Target, an FHA domain-containing protein from Chloroflexota: MAKALVLRAITGTHAGKRHTLTGRVSTVGSAASNDVVLHDRLVNPRHIEIRQVLERWFVVPMGQGSQGLALNGLPINGQSRLNPGDTLTLGSITYGIDFEEVQEQALGAPAANGVSVPRLGEYFIRRGILSREQVLAVAERQSRLQRDGSRLQFGQVAYEMGVITRSQLDMALSDQRSDFNDRFY

Starting design, a 69-residue minibinder: SLDYLSLEEALDVYKEFEDFVEDEEIDSMDEIREKFLEFLKNYKNKRIAKTMKRKSENPDFFEFLEDLQ

Predicted starting complex, target first:
């Protein structure tokens, strides 16, 4: 079960504002194409990436200089691990780093921007088997079940919810195998 | 090279690797690669280890496997 990384503003007039990140790669910058868009003259169009690997989180500076980028008060000169309680300065605002379980993102914020779609869910959407909303519902159910001690995988949860058949699950798993075989020589 | 590797085999190796690094202090993604190569040197099935090493040269490989869970 993946955790969400929360950037909580701790300085400036926007103290308390939150950005919740659940993806394997989240882009942060001033360009509108970023996952988190920061309107700050000290923030580059593509400023950083926040990446999640092996249940560890990293900030990755993007390219051109390190203005408006510090970790725990120190300018970053490369990739750095993010830990609970760290502070990350992006532009003129310093953010506290918090970690939350995915299921706790539901209240008070737009869920669509912060909810990660598991890759198996993407195959269901591609085939027209489930809508994006249905995939999100399955992911929320899976997260709740994991809090109660269950370790059911996404596809099994979808099957037990009755939103897919066994045959549809097998088709999506086959798509997954095909993608794996095609992408990795 | 005879280097077929099923997705299921890759996920099994990856899960064992997750256990291998569970308590390790890792401060960069490059260090993850170094730990993975260390893990594979002692992996029980040499064919699988050789194939995992080669496929993991693709920078998207671990992300793909992690997204399947």
């Amino acid at each position: 079960m993946a955790k969400a990384l929360v950037l909580r503003a701790i300085t400036g007039t926007h103290a308390g504002k939150r950005h919740t990140l659940t993806g394997r790669v989240s882009t942060v910058g001033s360009a509108a194409s970023n996952d988190v868009v920061l309107h700050d003259r000290l923030v580059n169009p593509r400023h950083i990436e926040i990446r999640q690997v092996l249940e560890r989180w990293f900030v990755v500076p993007m390219g051109q200089g390190s203005q408006g980028l510090a970790l725990n008060g120190l300018p970053i000169n490369g990739q750095s691990r993010l830990n609970p309680g760290d502070t990350l300065t992006l532009g003129s605002i310093t953010y506290g780093i918090d970690f939350e379980e995915v299921q706790e993102q539901a209240l008070g914020a737009p869920a669509a921007n912060g909810v990660s779609v598991p890759r198996l869910g993407e195959y269901f959407i591609r085939r027209g088997i489930l809508s994006r909303e249905q995939v999100l519902a399955v992911a929320e159910r899976q997260s709740r079940l994991q809090r109660d001690g269950s370790r059911l995988q996404f596809g099994q949860v979808a099957y037990e919810m009755g939103v897919i058949t066994r045959s549809q699950l097998d088709m999506a798993l086959s798509d997954q195998r095909s993608d794996f075989n095609d992408r990795f020589y | 090279s005879l280097d077929y590797l099923s997705l299921e085999e890759a996920l099994d190796v990856y899960k064992e690797f997750e256990d291998f690094v569970e308590d390790e202090e890792i401060d960069s993604m490059d260090e993850i690669r170094e730990k993975f190569l260390e893990f594979l040197k002692n992996y029980k099935n040499k064919r699988i280890a050789k194939t995992m090493k080669r496929k993991s040269e693709n920078p998207d490989f671990f992300e793909f496997l992690e997204d399947l869970q």

The site had two hydrophobic patches flanked by arginines. One, around the target's V53, L54 and F58, met the binder's first two helices and the loop between them. The other, around the target's helical F180 and F184, met binder residues L7, F61 and F64. The binder's fourth helix reached both regions, pairing acidic side chains with the target's R24, R119 and R183.

All structures and outcomes here were computed rather than measured. Each step began from the best design so far and was compared with it.

## Step 1: Y14R, F17Q, F64V

Together, Y14R, F17Q and F64V were predicted to weaken binding, and the starting design stayed. In helix 1, Y14 and F17 had rested against the target's L54, while F64 in helix 4 had nestled among its R119, D179, F180, R183 and F184. The variant could not be placed reliably. Trading three aromatic rings for polar or smaller groups probably cost hydrophobic packing.

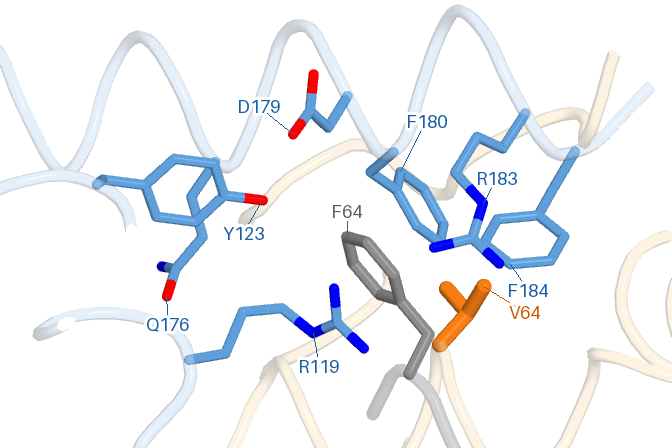
F64V overlaid on the earlier pose, with the old side chain gray, the new one orange, and target residues including R119, F180 and F184 blue. In every panel, a dashed line is a polar contact in that particular model; the text counts only contacts that most of the models share.

## Step 2: E63N, E66D

E63N and E66D, both in helix 4, were predicted to strengthen binding greatly and were kept. E63 had simply leaned on the target's R24. N63 hydrogen-bonded to the target's R51 and the backbone of its R24 and Q52, and touched its V25. An amide can both donate and accept hydrogen bonds, which may suit this stretch of backbone. D66, though shorter than glutamate, preserved the salt bridge to the target's R24 and the bond to its L54 backbone. Nearby, binder D60 gained a salt bridge with the target's R51.

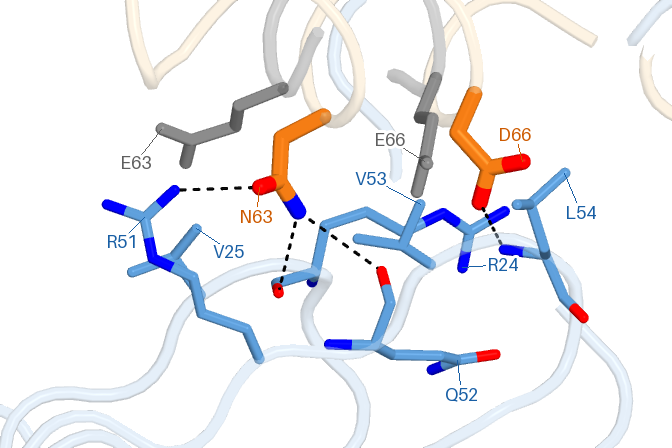
E63N and E66D beside the target's R24, V25, R51, Q52, V53 and L54.

## Step 3: A10F, S28F, F62D

With A10F, S28F and F62D, the design was far less likely to bind, by the model, and was dropped. A10 in helix 1 had sat against the target's F180, whereas loop residue S28 and helix 4's F62 had only grazed the target. No trustworthy complex emerged. Crowding at position 10 or a destabilizing charge at 62 could have been responsible.

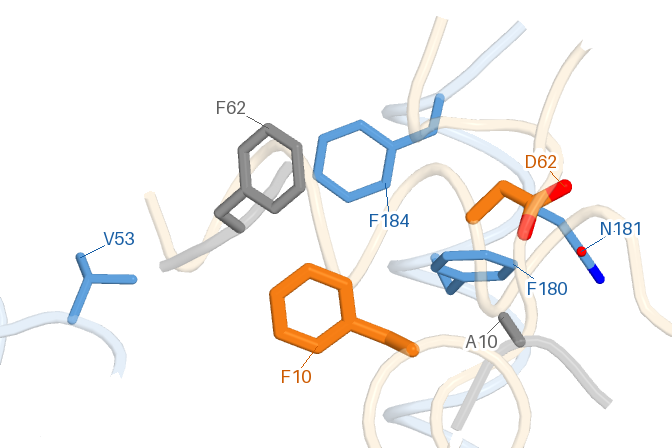
A10F and F62D overlaid on the earlier pose, near the target's V53, F180 and F184.

## Step 4: E8D, D27E, M29Y, D30N

The model favored binding more with E8D, D27E, M29Y and D30N, so all four were carried forward. In helix 2, Y29 took over methionine's packing against the target's R51, V53 and F58, a surface plausibly suited to a ring. N30 added packing and hydrogen bonding with the target's Q79. D8 retained the salt bridge to the target's R177, and E27 the backbone pairing with its R81. A few contacts elsewhere disappeared, and no single mutation could be credited.

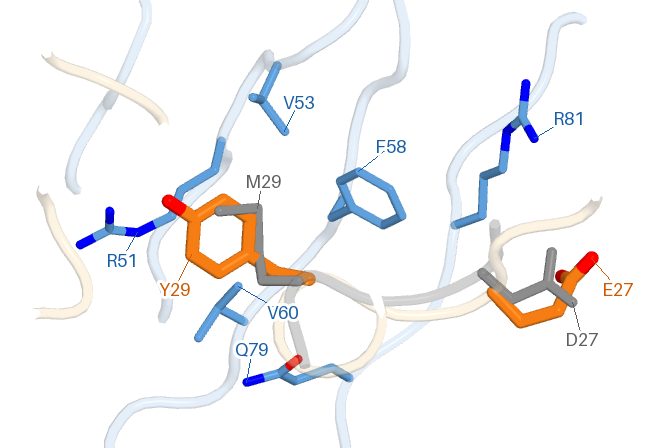
M29Y and D27E with the target's R51, V53, F58, Q79 and R81.

## Step 5: Y29L, I32S, R54Y

Predicted binding fell sharply with Y29L, I32S and R54Y, which were discarded. Y29 and I32 had jointly covered the target's V53 and F58, and the binder's R54 in helix 3 had bonded to the target's Y185 backbone. The new arrangement was uncertain, but a small polar serine would be a poor cover for that hydrophobic patch.

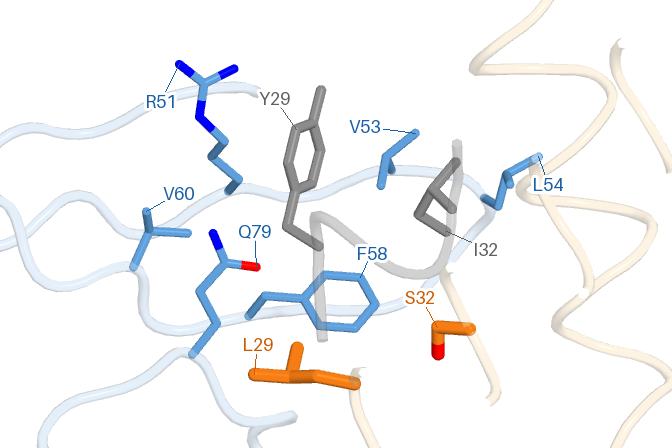
Y29L and I32S overlaid on the earlier pose, facing the target's R51, V53, L54 and F58.

## Step 6: E18P, I26T, L68N

E18P, I26T and L68N were predicted to weaken binding greatly and were not kept. E18 had touched the target's L54, I26 its R56 and F58, and L68 its R119. The model found no dependable placement. Proline may have disrupted helix 1, while the other mutations made nonpolar loop contacts more polar.

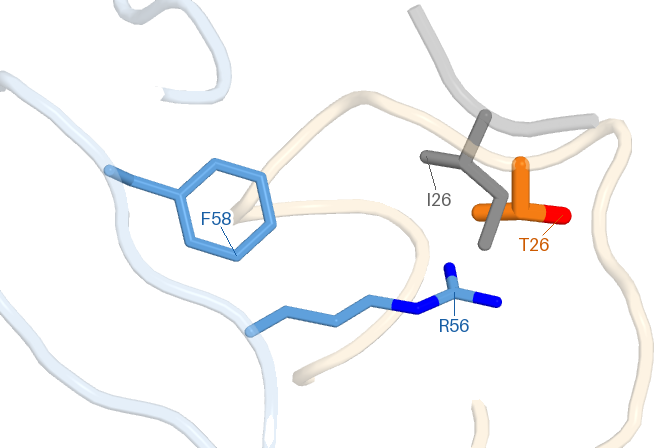
I26T beside the target's R56 and F58.

## Step 7: E27N, K55M

E27N and K55M made binding less likely, by the model, and were set aside. N27 kept the backbone pairing with the target's R81. In helix 3, M55 added packing against the target's Y185 but gave up lysine's hydrogen bond to its F184 backbone. Binder residues R54 and N58 also lost bonds to the target's backbone, perhaps outweighing new contacts from Y4, L5 and L68.

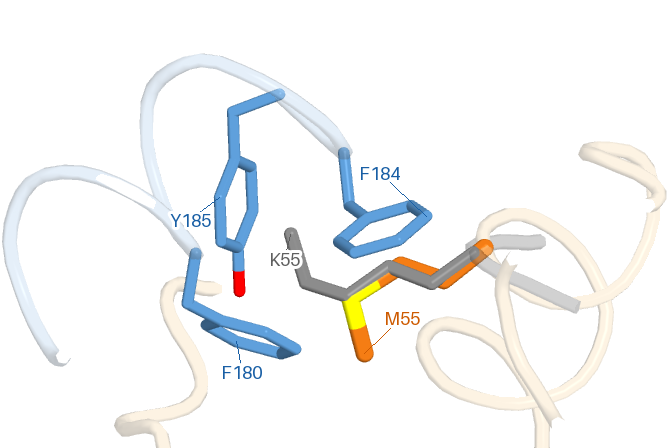
K55M with the target's F180, F184 and Y185.

## Step 8: A10L, I26R, E27N, Q69L

Combining A10L, I26R, E27N and Q69L gave much weaker predicted binding, leaving the best design so far unchanged. Without a reliable structure, the cause remained open. I26 had lain against the target's R56 and F58, where an arginine could face charge repulsion. Leucine at position 10 might also have crowded the target's F180.

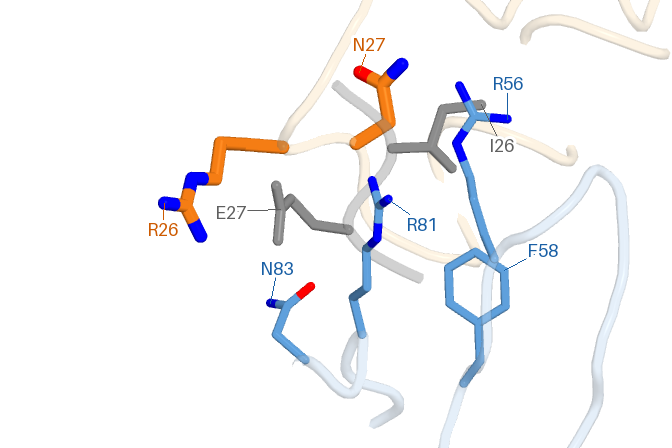
I26R and E27N overlaid on the earlier pose, near the target's R56, F58 and R81.

## Step 9: R54K, D60N, Q69Y

R54K, D60N and Q69Y were predicted to weaken binding substantially and were rejected. D60 in helix 4 had formed salt bridges with the target's R51 and R183, but neutral N60 offered only a hydrogen bond to R51. K54 lost hold of the target's Y185, while Y69 settled against its Q153. The missing charge was a plausible cause, though it was not tested alone.

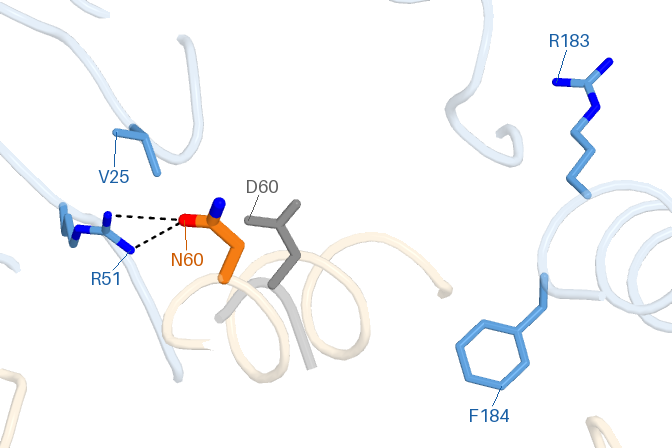
D60N among the target's V25, R51, R183 and F184.

## Step 10: L5I, Y14F, E27F

The variant carrying L5I, Y14F and E27F was much less likely to bind, by the model, and went no further. L5 had hardly reached the target, Y14 had contacted the target's L54, and E27 had used only its backbone. These contacts did not explain the result, and the variant's position was unresolved.

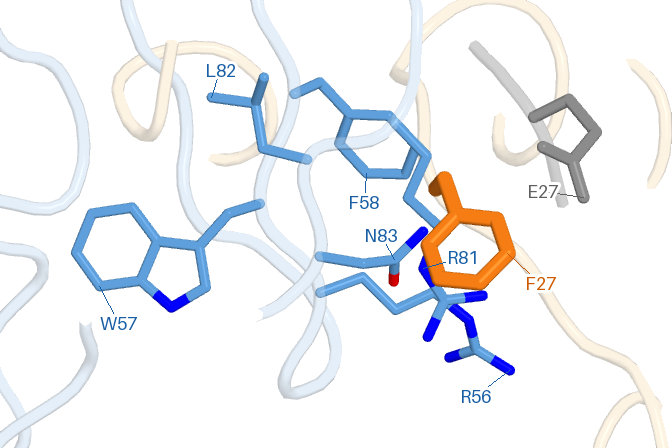
E27F overlaid on the earlier pose, beside the target's R56, F58 and R81.

## Step 11: N30Q, D60W, L65Y

N30Q, D60W and L65Y brought a large drop in predicted binding and were abandoned. N30 had hydrogen-bonded to the target's Q79, and L65 had just brushed its F180. No convincing complex was obtained, but tryptophan could not have preserved D60's salt bridges and may have been too bulky between the target's arginines.

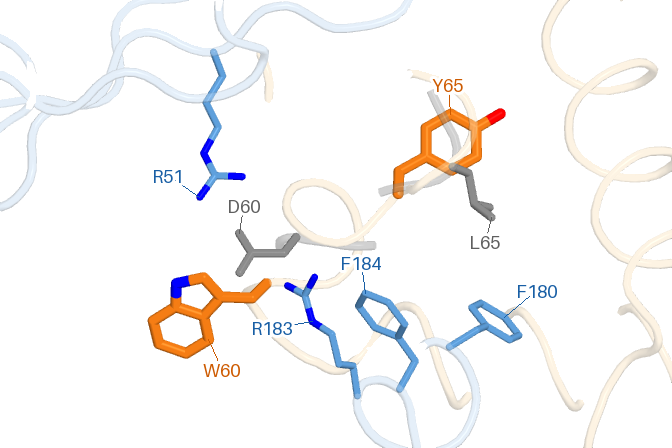
D60W and L65Y overlaid on the earlier pose, with the target's R51, F180, R183 and F184.

## Step 12: L5T, K55L, L68A

L5T, K55L and L68A were predicted to strengthen binding and joined the best design so far. L55 packed against the target's F184 and Y185, fitting partners for a nonpolar side chain. Near the binder's N-terminus, the T5 backbone bonded to the target's Y185, and Y4 engaged its N181 and Y185. A68 gave up leucine's contact with the target's R119. Lysine's hydrogen bond disappeared here as in step 7, so losing it was evidently not decisive alone.

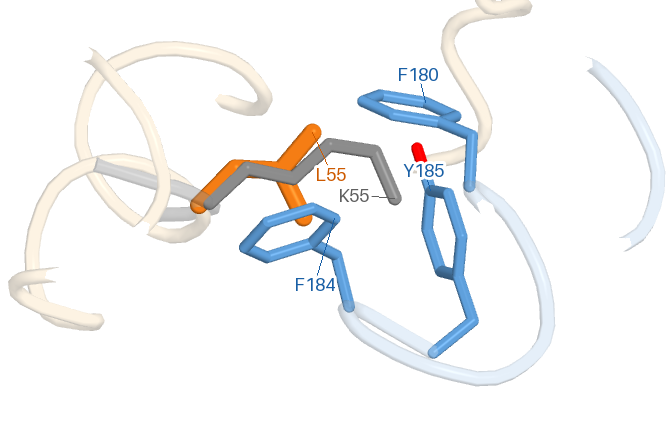
K55L against the target's F180, F184 and Y185.

## Step 13: E24S, R54I

Binding was expected to be weaker with E24S and R54I, and neither was retained. Loop residue S24 kept the backbone bond to the target's R56, and binder position 54 had already been marginal. Elsewhere, F61 lost contact with the target's F180 and Q69 with its Q153, hinting at an indirect effect.

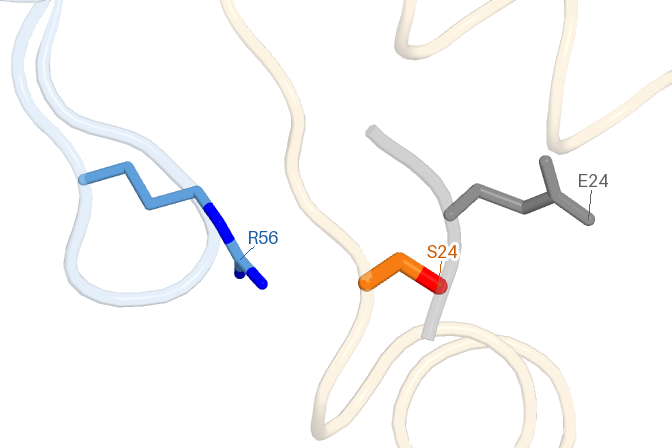
E24S next to the target's R56.

## Step 14: Y4Q, E18K, I26W, N63F

Y4Q, E18K, I26W and N63F left the design far less likely to bind, by the model, and were dropped. F63 touched the target's R24 and V25 but lacked asparagine's hydrogen bonds, and Q4 lost the bond to the target's N181. K18 still met the target's L54, which W26 now reached too. Packing apparently could not replace the polar contacts.

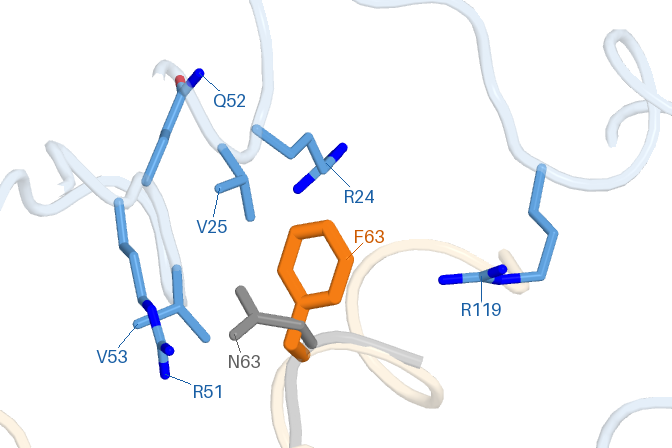
N63F with the target's R24, V25, R51 and Q52.

## Step 15: L7F, S28F, D60E, F64L

L7F, S28F, D60E and F64L were predicted to weaken binding severely and were not adopted. F64 had filled a pocket including the target's R119, F180, R183 and F184, whereas L64 reached only R183. E60 formed its salt bridge with the target's R183 instead of R51. F7 kept leucine's partners, and F28 only skimmed the target. The underfilled pocket seemed the likeliest cause.

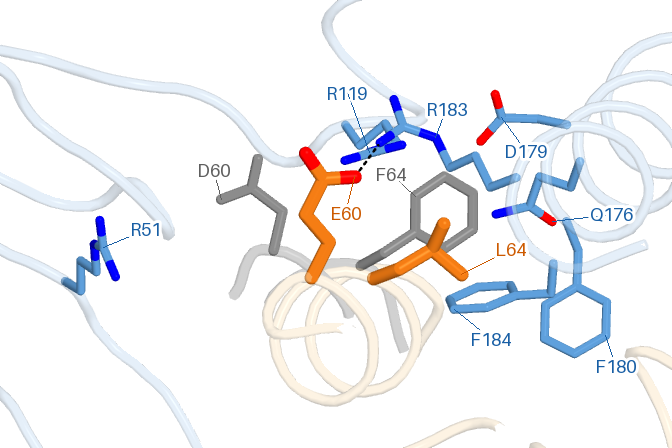
F64L and D60E among the target's R51, R119, F180, R183 and F184.

## The resulting design

The best design overall came from step 12 and was predicted to bind far more strongly than the start, with a confidently modelled interface. It carried L5T, E8D, D27E, M29Y, D30N, K55L, E63N, E66D and L68A.

Final sequence: SLDYTSLDEALDVYKEFEDFVEDEEIESYNEIREKFLEFLKNYKNKRIAKTMKRLSENPDFFNFLDDAQ

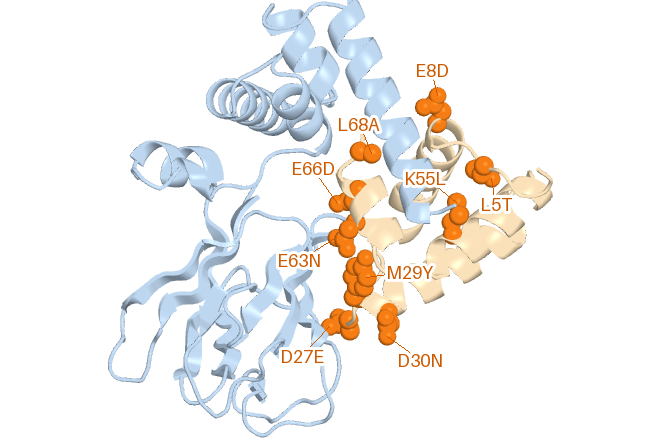
The final complex, with the target pale blue, the binder pale orange and the mutated side chains as orange spheres.

Because mutations always came in groups, preferences at single positions remained inferences. The predictions favored hydrophobic cover on both patches: binder I26, Y29 and I32 around the target's V53 and F58, and binder L7, L55, F61 and a full aromatic ring at 64 around its F180 and F184. Along helix 4, they favored a small hydrogen-bonding amide at 63 and aspartates at 60, 66 and 67 facing the target's R51, R24 and R119. They disfavored designs that shrank F64, removed the charge at 60, enlarged A10, put polar residues at 26 or 32, or placed proline within helix 1.